Mutations in an antibody Fv against an archaeal Roadblock/LAMTOR2 protein

The target is a Roadblock/LAMTOR2 domain-containing protein from a Euryarchaeota archaeon. Its sequence, which may cover just one domain, is: MADVPPVLSVRPQSLTRVSEILSGLRRLPGVDGAALARMDGVMVAQILNRTVDHRRVASVSAGLVQTSNMAAQEIGRREASHTIVATAEGDIVVRQVGEDFALAVILRPEANLGLVLLHIGRASEELRVVLGSAAP

The site consists of two helical stretches and nearby loop residues. The binder is an antibody Fv that starts as: VH: DVKLVESGGGLVKPGGSLKLSCAASGFTFSSYWMSWVRQTPEKRLEWVAIISSDGDEQYYSDSVKGRFTISRDNAKNTLYLQMSSLKSEDTAMYYCTRIGSFATGKFGMDYWGQGTSVTVSS VL: DIQMTQSPASLSASVGETVTITCRASGNIDGFLAWYQQKQGKSPQLLVYNANNLADGVPSRFSGSGSGTQYSLKINSLQPEDFGSYYCQHYGVTSSTFGGGTKLEIK

Structure prediction before any mutation:
Amino acid sequence: MADVPPVLSVRPQSLTRVSEILSGLRRLPGVDGAALARMDGVMVAQILNRTVDHRRVASVSAGLVQTSNMAAQEIGRREASHTIVATAEGDIVVRQVGEDFALAVILRPEANLGLVLLHIGRASEELRVVLGSAAP
Amino acid sequence: DVKLVESGGGLVKPGGSLKLSCAASGFTFSSYWMSWVRQTPEKRLEWVAIISSDGDEQYYSDSVKGRFTISRDNAKNTLYLQMSSLKSEDTAMYYCTRIGSFATGKFGMDYWGQGTSVTVSS
Amino acid sequence: DIQMTQSPASLSASVGETVTITCRASGNIDGFLAWYQQKQGKSPQLLVYNANNLADGVPSRFSGSGSGTQYSLKINSLQPEDFGSYYCQHYGVTSSTFGGGTKLEIK
């Protein structure tokens, strides 16, 4: 890895706001959990079930964003808006937040994906604002 | 305390125009999506328009699309509704509303102003 | 667009009674629903969000329930301050639809 950009620390005040937003996502109908990771695969904050390996969720989420953006670019598109991993136990939605973060949202099988996607989009906007103020 | 104060309502003839304003205080205005909701004389509530926190996205109900424009000035903590080609069906009390954020966890329209009255009549 | 059918349109009840107001959506809204209370001469106030979560300061005698297309607001042990109008609302971020309202009057 010849060129690794510096990764900003998220200030304690911003971590509180991020955790509040993830908690709001968890309260949405059909949402089972949420996590925010840096694009280098380090966990920032999470509301996940105890049985889930949090470090692996972070690294997989960042990888999904990167791979999805590569796939989009291979067919002449700029970037992916989100990735959906469909499972029998519910869908997993992963999307980029700003340039440096990945948001993963874990859905129950009964979730209304269309409605949840719209709300995730809004939550991503709120996260982008909180995390952008931490950039310097 | 969160406070939303609407102004600019009045009596106008069909085909006319009005601009409504909503002055916001007691919260970080630029962090919230905002909306206009109207209440008809029959007491029905009708969503009019929604605007994103930075103002880059605007959404309109079908009944007002093409005639009304929602906008905001985050430096002045003010929400606007420009109404044009007014019809008698637009007669209502117009409420400015704040849409709850994920950080607050109270979804829906968590604060409403007192309303400003618009009457469209010959 | 989702249509919201709210019933009854009006309801008379006595203090201490339990009342239920219902709201039916024309398509699955799966818990993306709020309830509002509007007292005479006042603006609406949020009571319930996400179908079953009470807003801050709302007494526990209020409860929301439902899933899919069918939702209810229940008021146990009705108090004098509960009389007024009630509205359900479906919210989908870029659009919104209200029910027709229920006027709750003292008997």

Binder residues carry H: for the heavy chain or L: for the light chain, and target residues have no prefix. Numbering runs sequentially along each chain and follows no antibody scheme. All structures and binding changes here are computed, not measured. Each mutant is built on and compared with the template, the best design so far.

If H:Trp33→Leu/L:Tyr91→Asp were adopted, would it be worth keeping? No, predicted binding declines sharply. In the template, H:Trp33 in CDR-H1 lies against Arg122 and Glu125 and hydrogen-bonds to the latter, while L:Tyr91 in CDR-L3 rests on His119. The mutant cannot be placed reliably on the target. Losing two broad aromatic surfaces is a plausible cause, though their shares cannot be separated.

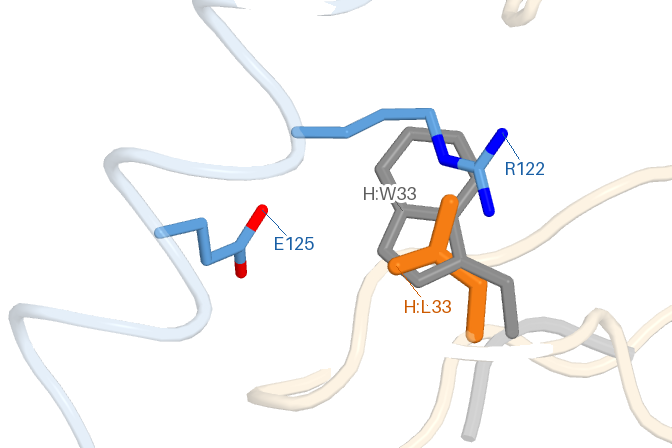
H:Trp33→Leu beside Arg122 and Glu125, with the old side chain gray, the new one orange and target residues blue. In every panel, a dashed line is a polar contact in that particular model; the discussion ignores those that don't recur across predictions.

Is H:Phe102→Lys/L:Asn50→Trp likely to harm binding? Yes, it is predicted to be very harmful. H:Phe102 in CDR-H3 sits between the helices, touching Ile21, Gly24, Leu25 and Leu28 on one side and His119, Arg122, Ala123 and Glu126 on the other. L:Asn50 in CDR-L2 meets Pro29 and hydrogen-bonds to the Arg27 backbone. No dependable complex emerges. Lysine probably suits the largely nonpolar groove poorly, and tryptophan may be too bulky to replace asparagine.

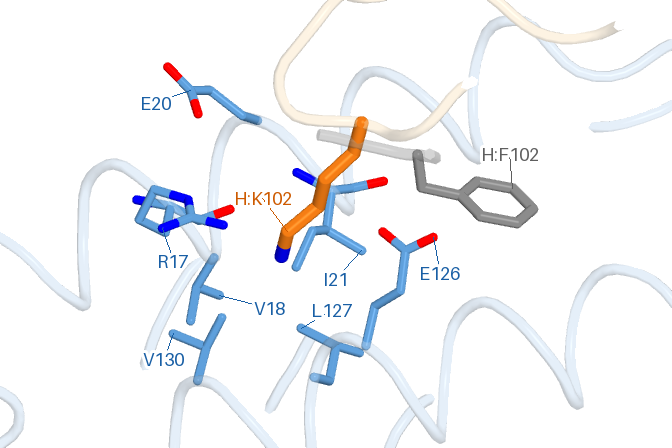
H:Phe102→Lys overlaid on the template's pose, with target residues including Glu20, Ile21 and Glu126.

Would H:Ile99→Asp/L:Gly92→Phe be a stronger or a weaker candidate? Much weaker, according to the prediction. H:Ile99 in CDR-H3 bonds to Arg122 through its backbone, and L:Gly92 in CDR-L3 grazes Leu115, Leu118 and His119. The new contacts are uncertain, but a ring may not fit where glycine sits, and a new charge may unsettle the heavy-chain loop.

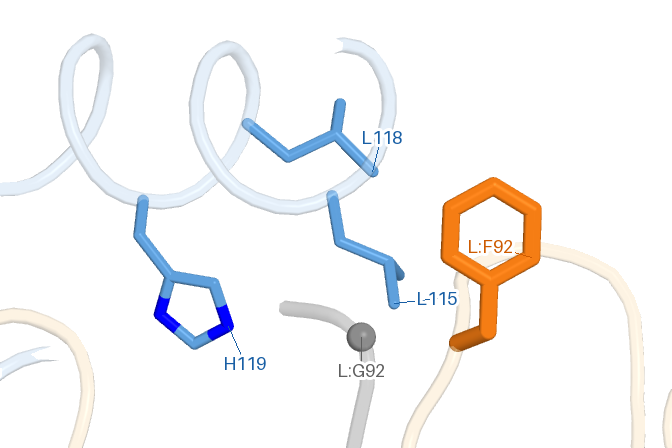
L:Gly92→Phe overlaid on the template's pose, near Leu115, Leu118 and His119.

Does H:Ala103→Asp/L:Gly92→Ile leave binding unchanged? No, computed binding falls steeply. H:Ala103 in CDR-H3 lightly touches Glu20, Ile21 and Glu126, so aspartate could be repelled by the glutamates. Isoleucine again adds bulk at L:Gly92. With no trustworthy placement of the mutant, both explanations remain inferences.

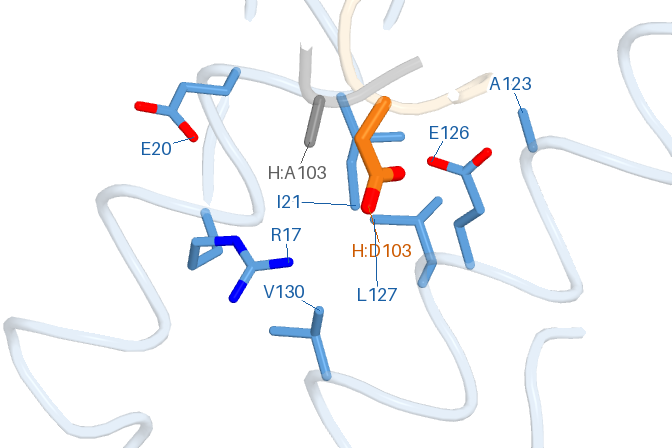
H:Ala103→Asp overlaid on the template's pose, with target residues including Glu20, Ile21 and Glu126.

Does L:Phe32→Val/L:Asn50→Tyr leave binding intact? No, it severely impairs modelled binding. L:Phe32 in CDR-L1 spans Pro29, Leu115, Val116 and His119, a patch that valine is probably too short to cover. Tyrosine may also forfeit the bond from L:Asn50 to the Arg27 backbone, although the mutant's position is too uncertain to tell.

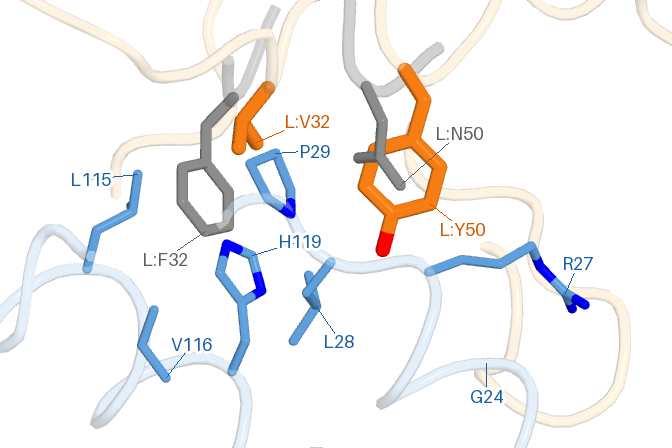
L:Phe32→Val/L:Asn50→Tyr, with target residues including Arg27, Pro29, Leu115 and His119.

If L:Tyr49→Trp/L:Tyr91→Thr were adopted, would it be worth keeping? No, predicted binding declines. Framework position L:49 only brushes Arg27 with either ring. L:Thr91 trades the tyrosine's packing against His119 for a backbone hydrogen bond to it. Elsewhere, L:Phe32 gains contact with Leu28 and H:Ile99 loses its bond to Arg122. The lost packing may contribute, but these contacts do not settle the cause.

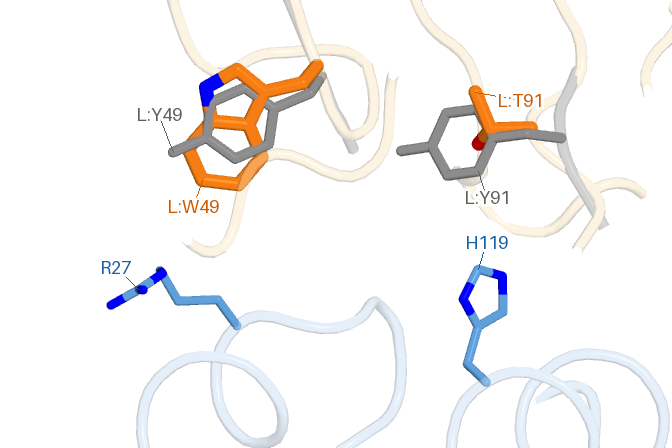
L:Tyr49→Trp/L:Tyr91→Thr with Arg27 and His119.

Is H:Phe102→His/L:Asn50→Phe likely to harm binding? Yes, the expected harm is large. Histidine keeps a ring at H:102 but is smaller and more polar, which may suit the groove's leucines and isoleucine less well. Phenylalanine at L:50 has no side-chain group to bond with the Arg27 backbone. No reliable bound structure is available to check either idea.

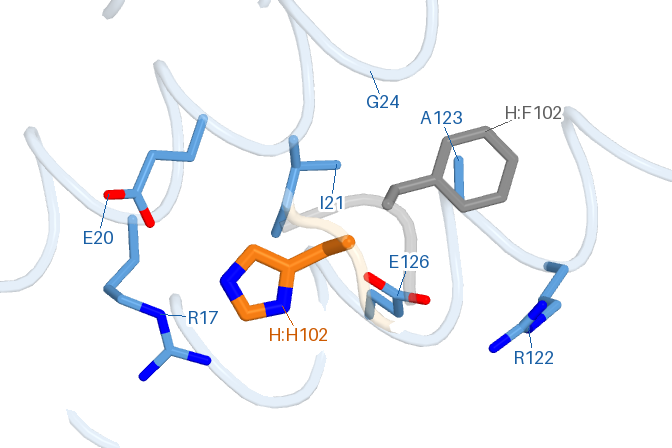
H:Phe102→His overlaid on the template's pose, with target residues including Ile21, Gly24, Arg122 and Ala123.

Would L:Phe32→Tyr/L:Tyr49→Gln be a stronger or a weaker candidate? Stronger, the prediction suggests, and it becomes the template. L:Tyr32 keeps the ring against Pro29, Leu115 and His119, exchanges Val116 for Leu28, and adds a hydrogen bond to the Pro29 backbone. L:Gln49 gives up a faint touch on Arg27, and H:Ile99 loses its bond to Arg122. The likeliest benefit is a hydroxyl that reaches the target's backbone while the ring stays packed, though neither mutation is tested alone.

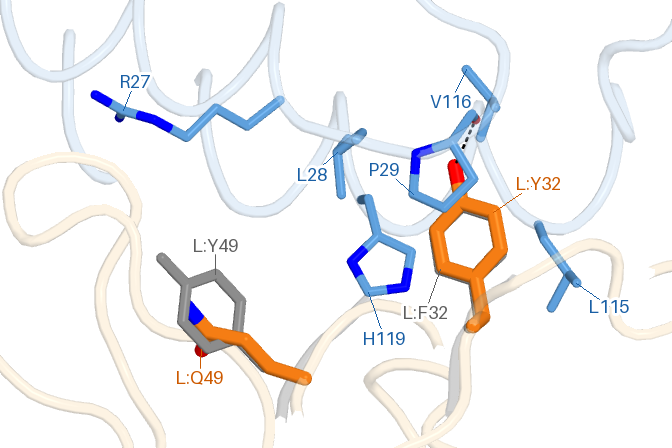
L:Phe32→Tyr/L:Tyr49→Gln, with target residues including Arg27, Leu28, Pro29 and His119.

Does H:Ser53→Ile/L:Asn28→His leave binding unchanged? No, computed binding goes up, and both mutations join the template. H:Ser53 in CDR-H2 only skims Glu125 by this stage, whereas isoleucine lies against Glu125 and Glu126 and bonds to Glu125 through its backbone. H:Ser101 also gains a hydrogen bond to Glu126. In CDR-L1, L:28 keeps its backbone bond to Asn112. The contacts point to isoleucine, perhaps covering the glutamates' nonpolar stems, but histidine may contribute too.

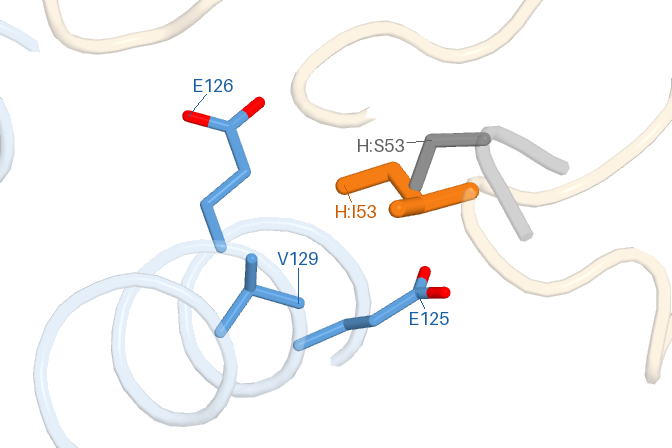
H:Ser53→Ile with Glu125, Glu126 and Val129.

Does H:Ile53→Tyr/H:Ile99→Leu leave binding intact? No, modelled binding is greatly impaired. H:Tyr53 touches and hydrogen-bonds to Glu125 and reaches Val129, but leaves Glu126. H:99 stays in marginal contact with Arg122. Meanwhile H:Trp33 loses both its packing and its bond with Glu125, and H:Asp54 no longer sits near that like charge. The larger ring may be pushing Glu125 away from its other partners.

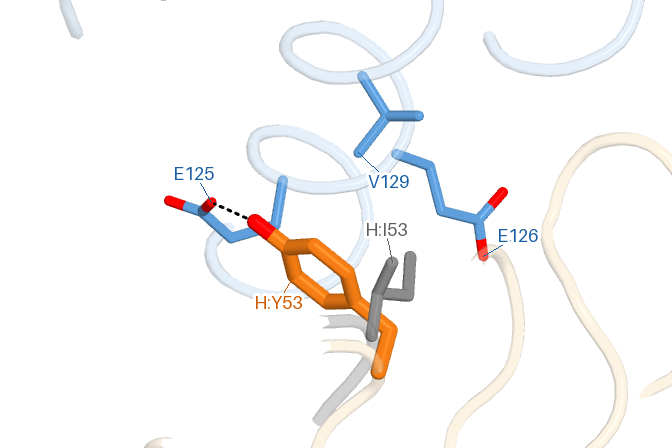
H:Ile53→Tyr with Glu125, Glu126 and Val129.

If H:Gly100→Tyr/L:Gly31→Phe were adopted, would it be worth keeping? No, predicted binding drops a long way. The backbone of H:Gly100 in CDR-H3 bonds to Arg122, and L:Gly31 in CDR-L1 just reaches Pro29. The mutant has no well-defined position on the target. Either loop may need glycine's small size or its freedom to adopt unusual backbone angles.

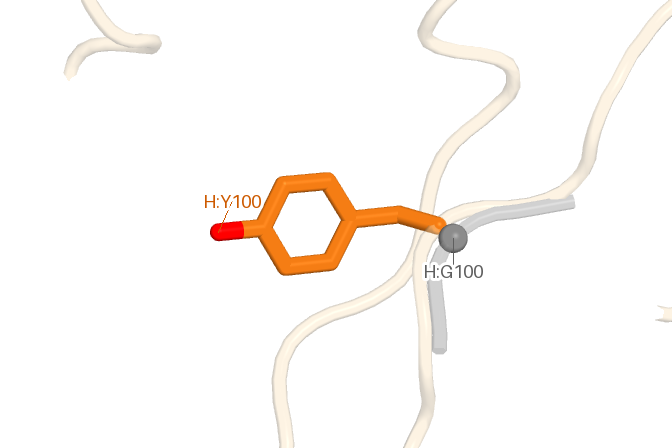
H:Gly100→Tyr overlaid on the template's pose, with no target residue close enough to draw.

Is H:Phe102→Leu/L:His90→Lys likely to harm binding? Yes, a heavy loss is predicted. H:Leu102 retains Leu28, Ala123 and Glu126, including the backbone bond, but no longer presses on Ile21, Gly24, Leu25, His119 or Arg122. In CDR-L3, L:Lys90 keeps little of the histidine's contact with Leu115. L:Asn50 also loses its packing with Pro29, and L:Tyr91 loses the backbone bond it now makes to His119 in the template. Hydrophobicity alone seems insufficient to fill the groove, though the lysine may share the blame.

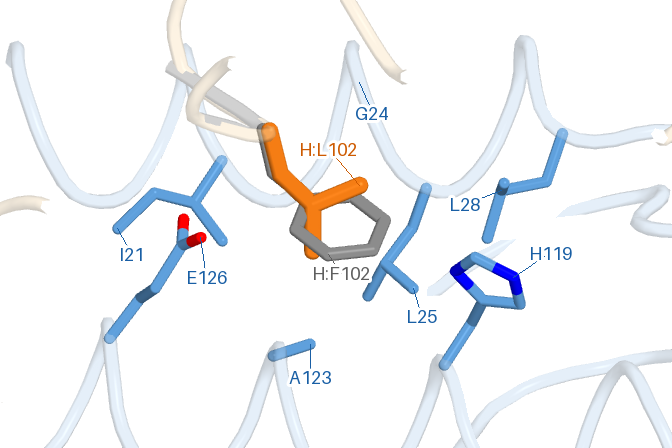
H:Phe102→Leu, with target residues including Ile21, Leu25, Leu28 and Ala123.

Would H:Phe107→Ser/L:Tyr91→Leu be a stronger or a weaker candidate? Neither, as it is predicted to be about equivalent, and the template stays. H:Phe107 in CDR-H3 covers Gly24, Arg27 and Leu28, while serine makes no lasting contact. L:Leu91 keeps the backbone bond to His119 without the packing. Also lost are the contacts of L:Tyr32 with Leu28 and L:His90 with Leu115, and the L:Asn50 bond to Arg27. H:Asp54 gains a backbone bond to Glu125, but the contacts do not readily explain why so much loss is tolerated.

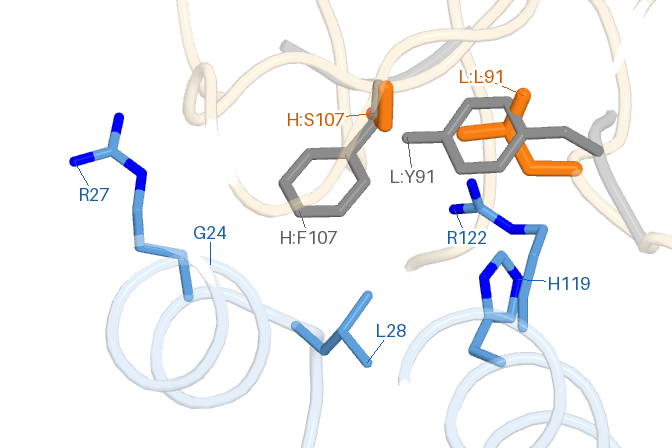
H:Phe107→Ser/L:Tyr91→Leu, with target residues including Gly24, Arg27, Leu28 and His119.

Does H:Trp33→Leu/H:Asp54→Gly leave binding unchanged? No, computed binding goes far down. H:Leu33 still meets Arg122 but loses the tryptophan's hold on Glu125. Glycine in CDR-H2 removes an acid from beside Glu125, along with its salt bridge to Arg128. H:Asp56 replaces H:Glu57 near Glu125, so some repulsion probably persists, and H:Ser101 loses its bond to Glu126. Both mutants containing H:Leu33 fare badly, which suggests that the tryptophan matters.

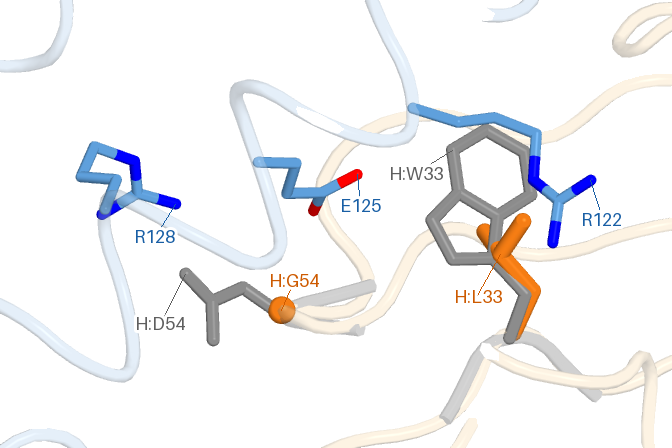
H:Trp33→Leu/H:Asp54→Gly with Arg122, Glu125 and Arg128.

Does H:Phe102→Glu/L:Tyr91→Arg leave binding intact? No, modelled binding suffers badly. Glutamate would bring a negative charge into the nonpolar groove near Glu126, and arginine would replace the ring against His119 with a flexible cation. The mutant finds no convincing placement, but the cost of burying charge is a reasonable explanation.

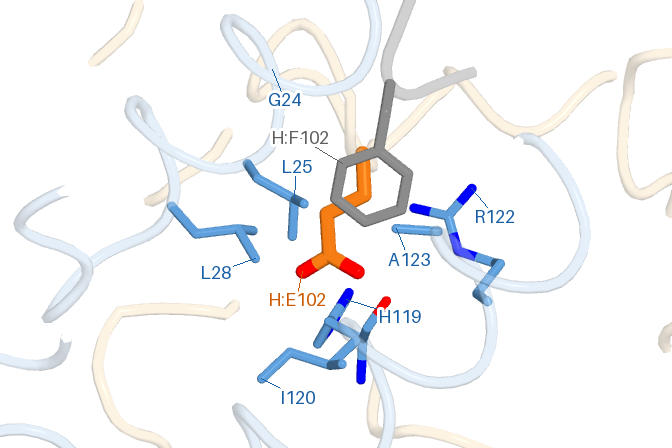
H:Phe102→Glu overlaid on the template's pose, with target residues including Leu25, Leu28, His119 and Ala123.

If H:Phe107→Ser/L:Ile29→Tyr were adopted, would it be worth keeping? No, predicted binding declines greatly. H:Ser107 keeps only a trace of contact with Leu28, and L:29 in CDR-L1 grazes Leu115 before and after. L:His28 loses its bond to Asn112 and L:Tyr32 its contact with Leu28, although L:Thr94 gains Leu118. Since the same serine is tolerated alongside L:Leu91, suspicion falls on L:Tyr29, which may distort its loop.

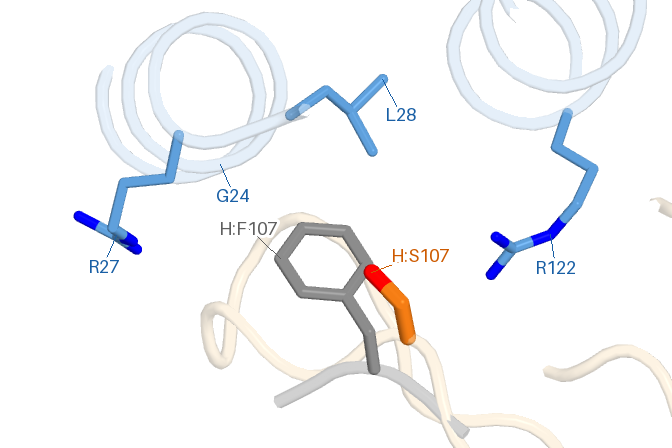
H:Phe107→Ser with Gly24, Arg27, Leu28 and Arg122.

The best design overall carries H:Ser53→Ile/L:Asn28→His/L:Phe32→Tyr/L:Tyr49→Gln. It has a confidently modelled interface and is predicted to bind far better than the start. Its sequence is: VH: DVKLVESGGGLVKPGGSLKLSCAASGFTFSSYWMSWVRQTPEKRLEWVAIISIDGDEQYYSDSVKGRFTISRDNAKNTLYLQMSSLKSEDTAMYYCTRIGSFATGKFGMDYWGQGTSVTVSS VL: DIQMTQSPASLSASVGETVTITCRASGHIDGYLAWYQQKQGKSPQLLVQNANNLADGVPSRFSGSGSGTQYSLKINSLQPEDFGSYYCQHYGVTSSTFGGGTKLEIK

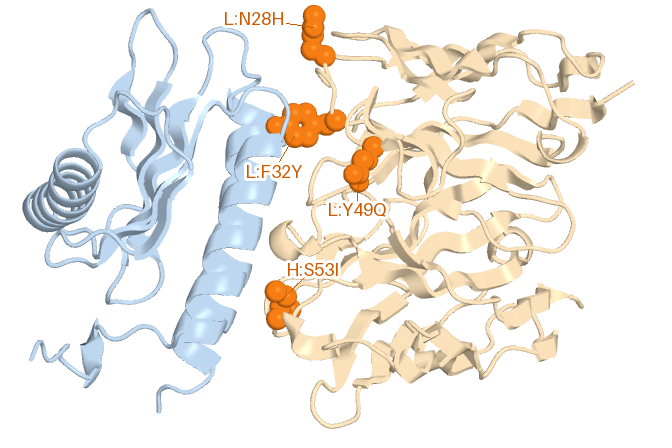
The whole final complex, with the target pale blue, the binder pale orange and side chains that differ from the start as orange spheres.

Because the mutations come in pairs, preferences at single positions are inferred. The predictions favor phenylalanine at H:102, filling the groove between the helices, and every mutant with a charged, polar or smaller residue there fares far worse. Around Glu125 and Glu126 they favor tryptophan at H:33 and the compact, nonpolar isoleucine at H:53, accompanied by H:Asp54 pairing with Arg128. From Arg27 to Pro29 they favor side chains that both pack and hydrogen-bond to the target's backbone, namely tyrosine at L:32 and asparagine at L:50. The rings at L:49, L:91 and H:107 appear replaceable in some combinations.

The predictions argue against charge in or beside the groove, large aromatics at H:53, L:29 and L:50, and bulky replacements for H:Gly100, L:Gly31 and L:Gly92. Even where a residue hardly contacts the target, they generally favor leaving it small, probably because that preserves the shape of its loop.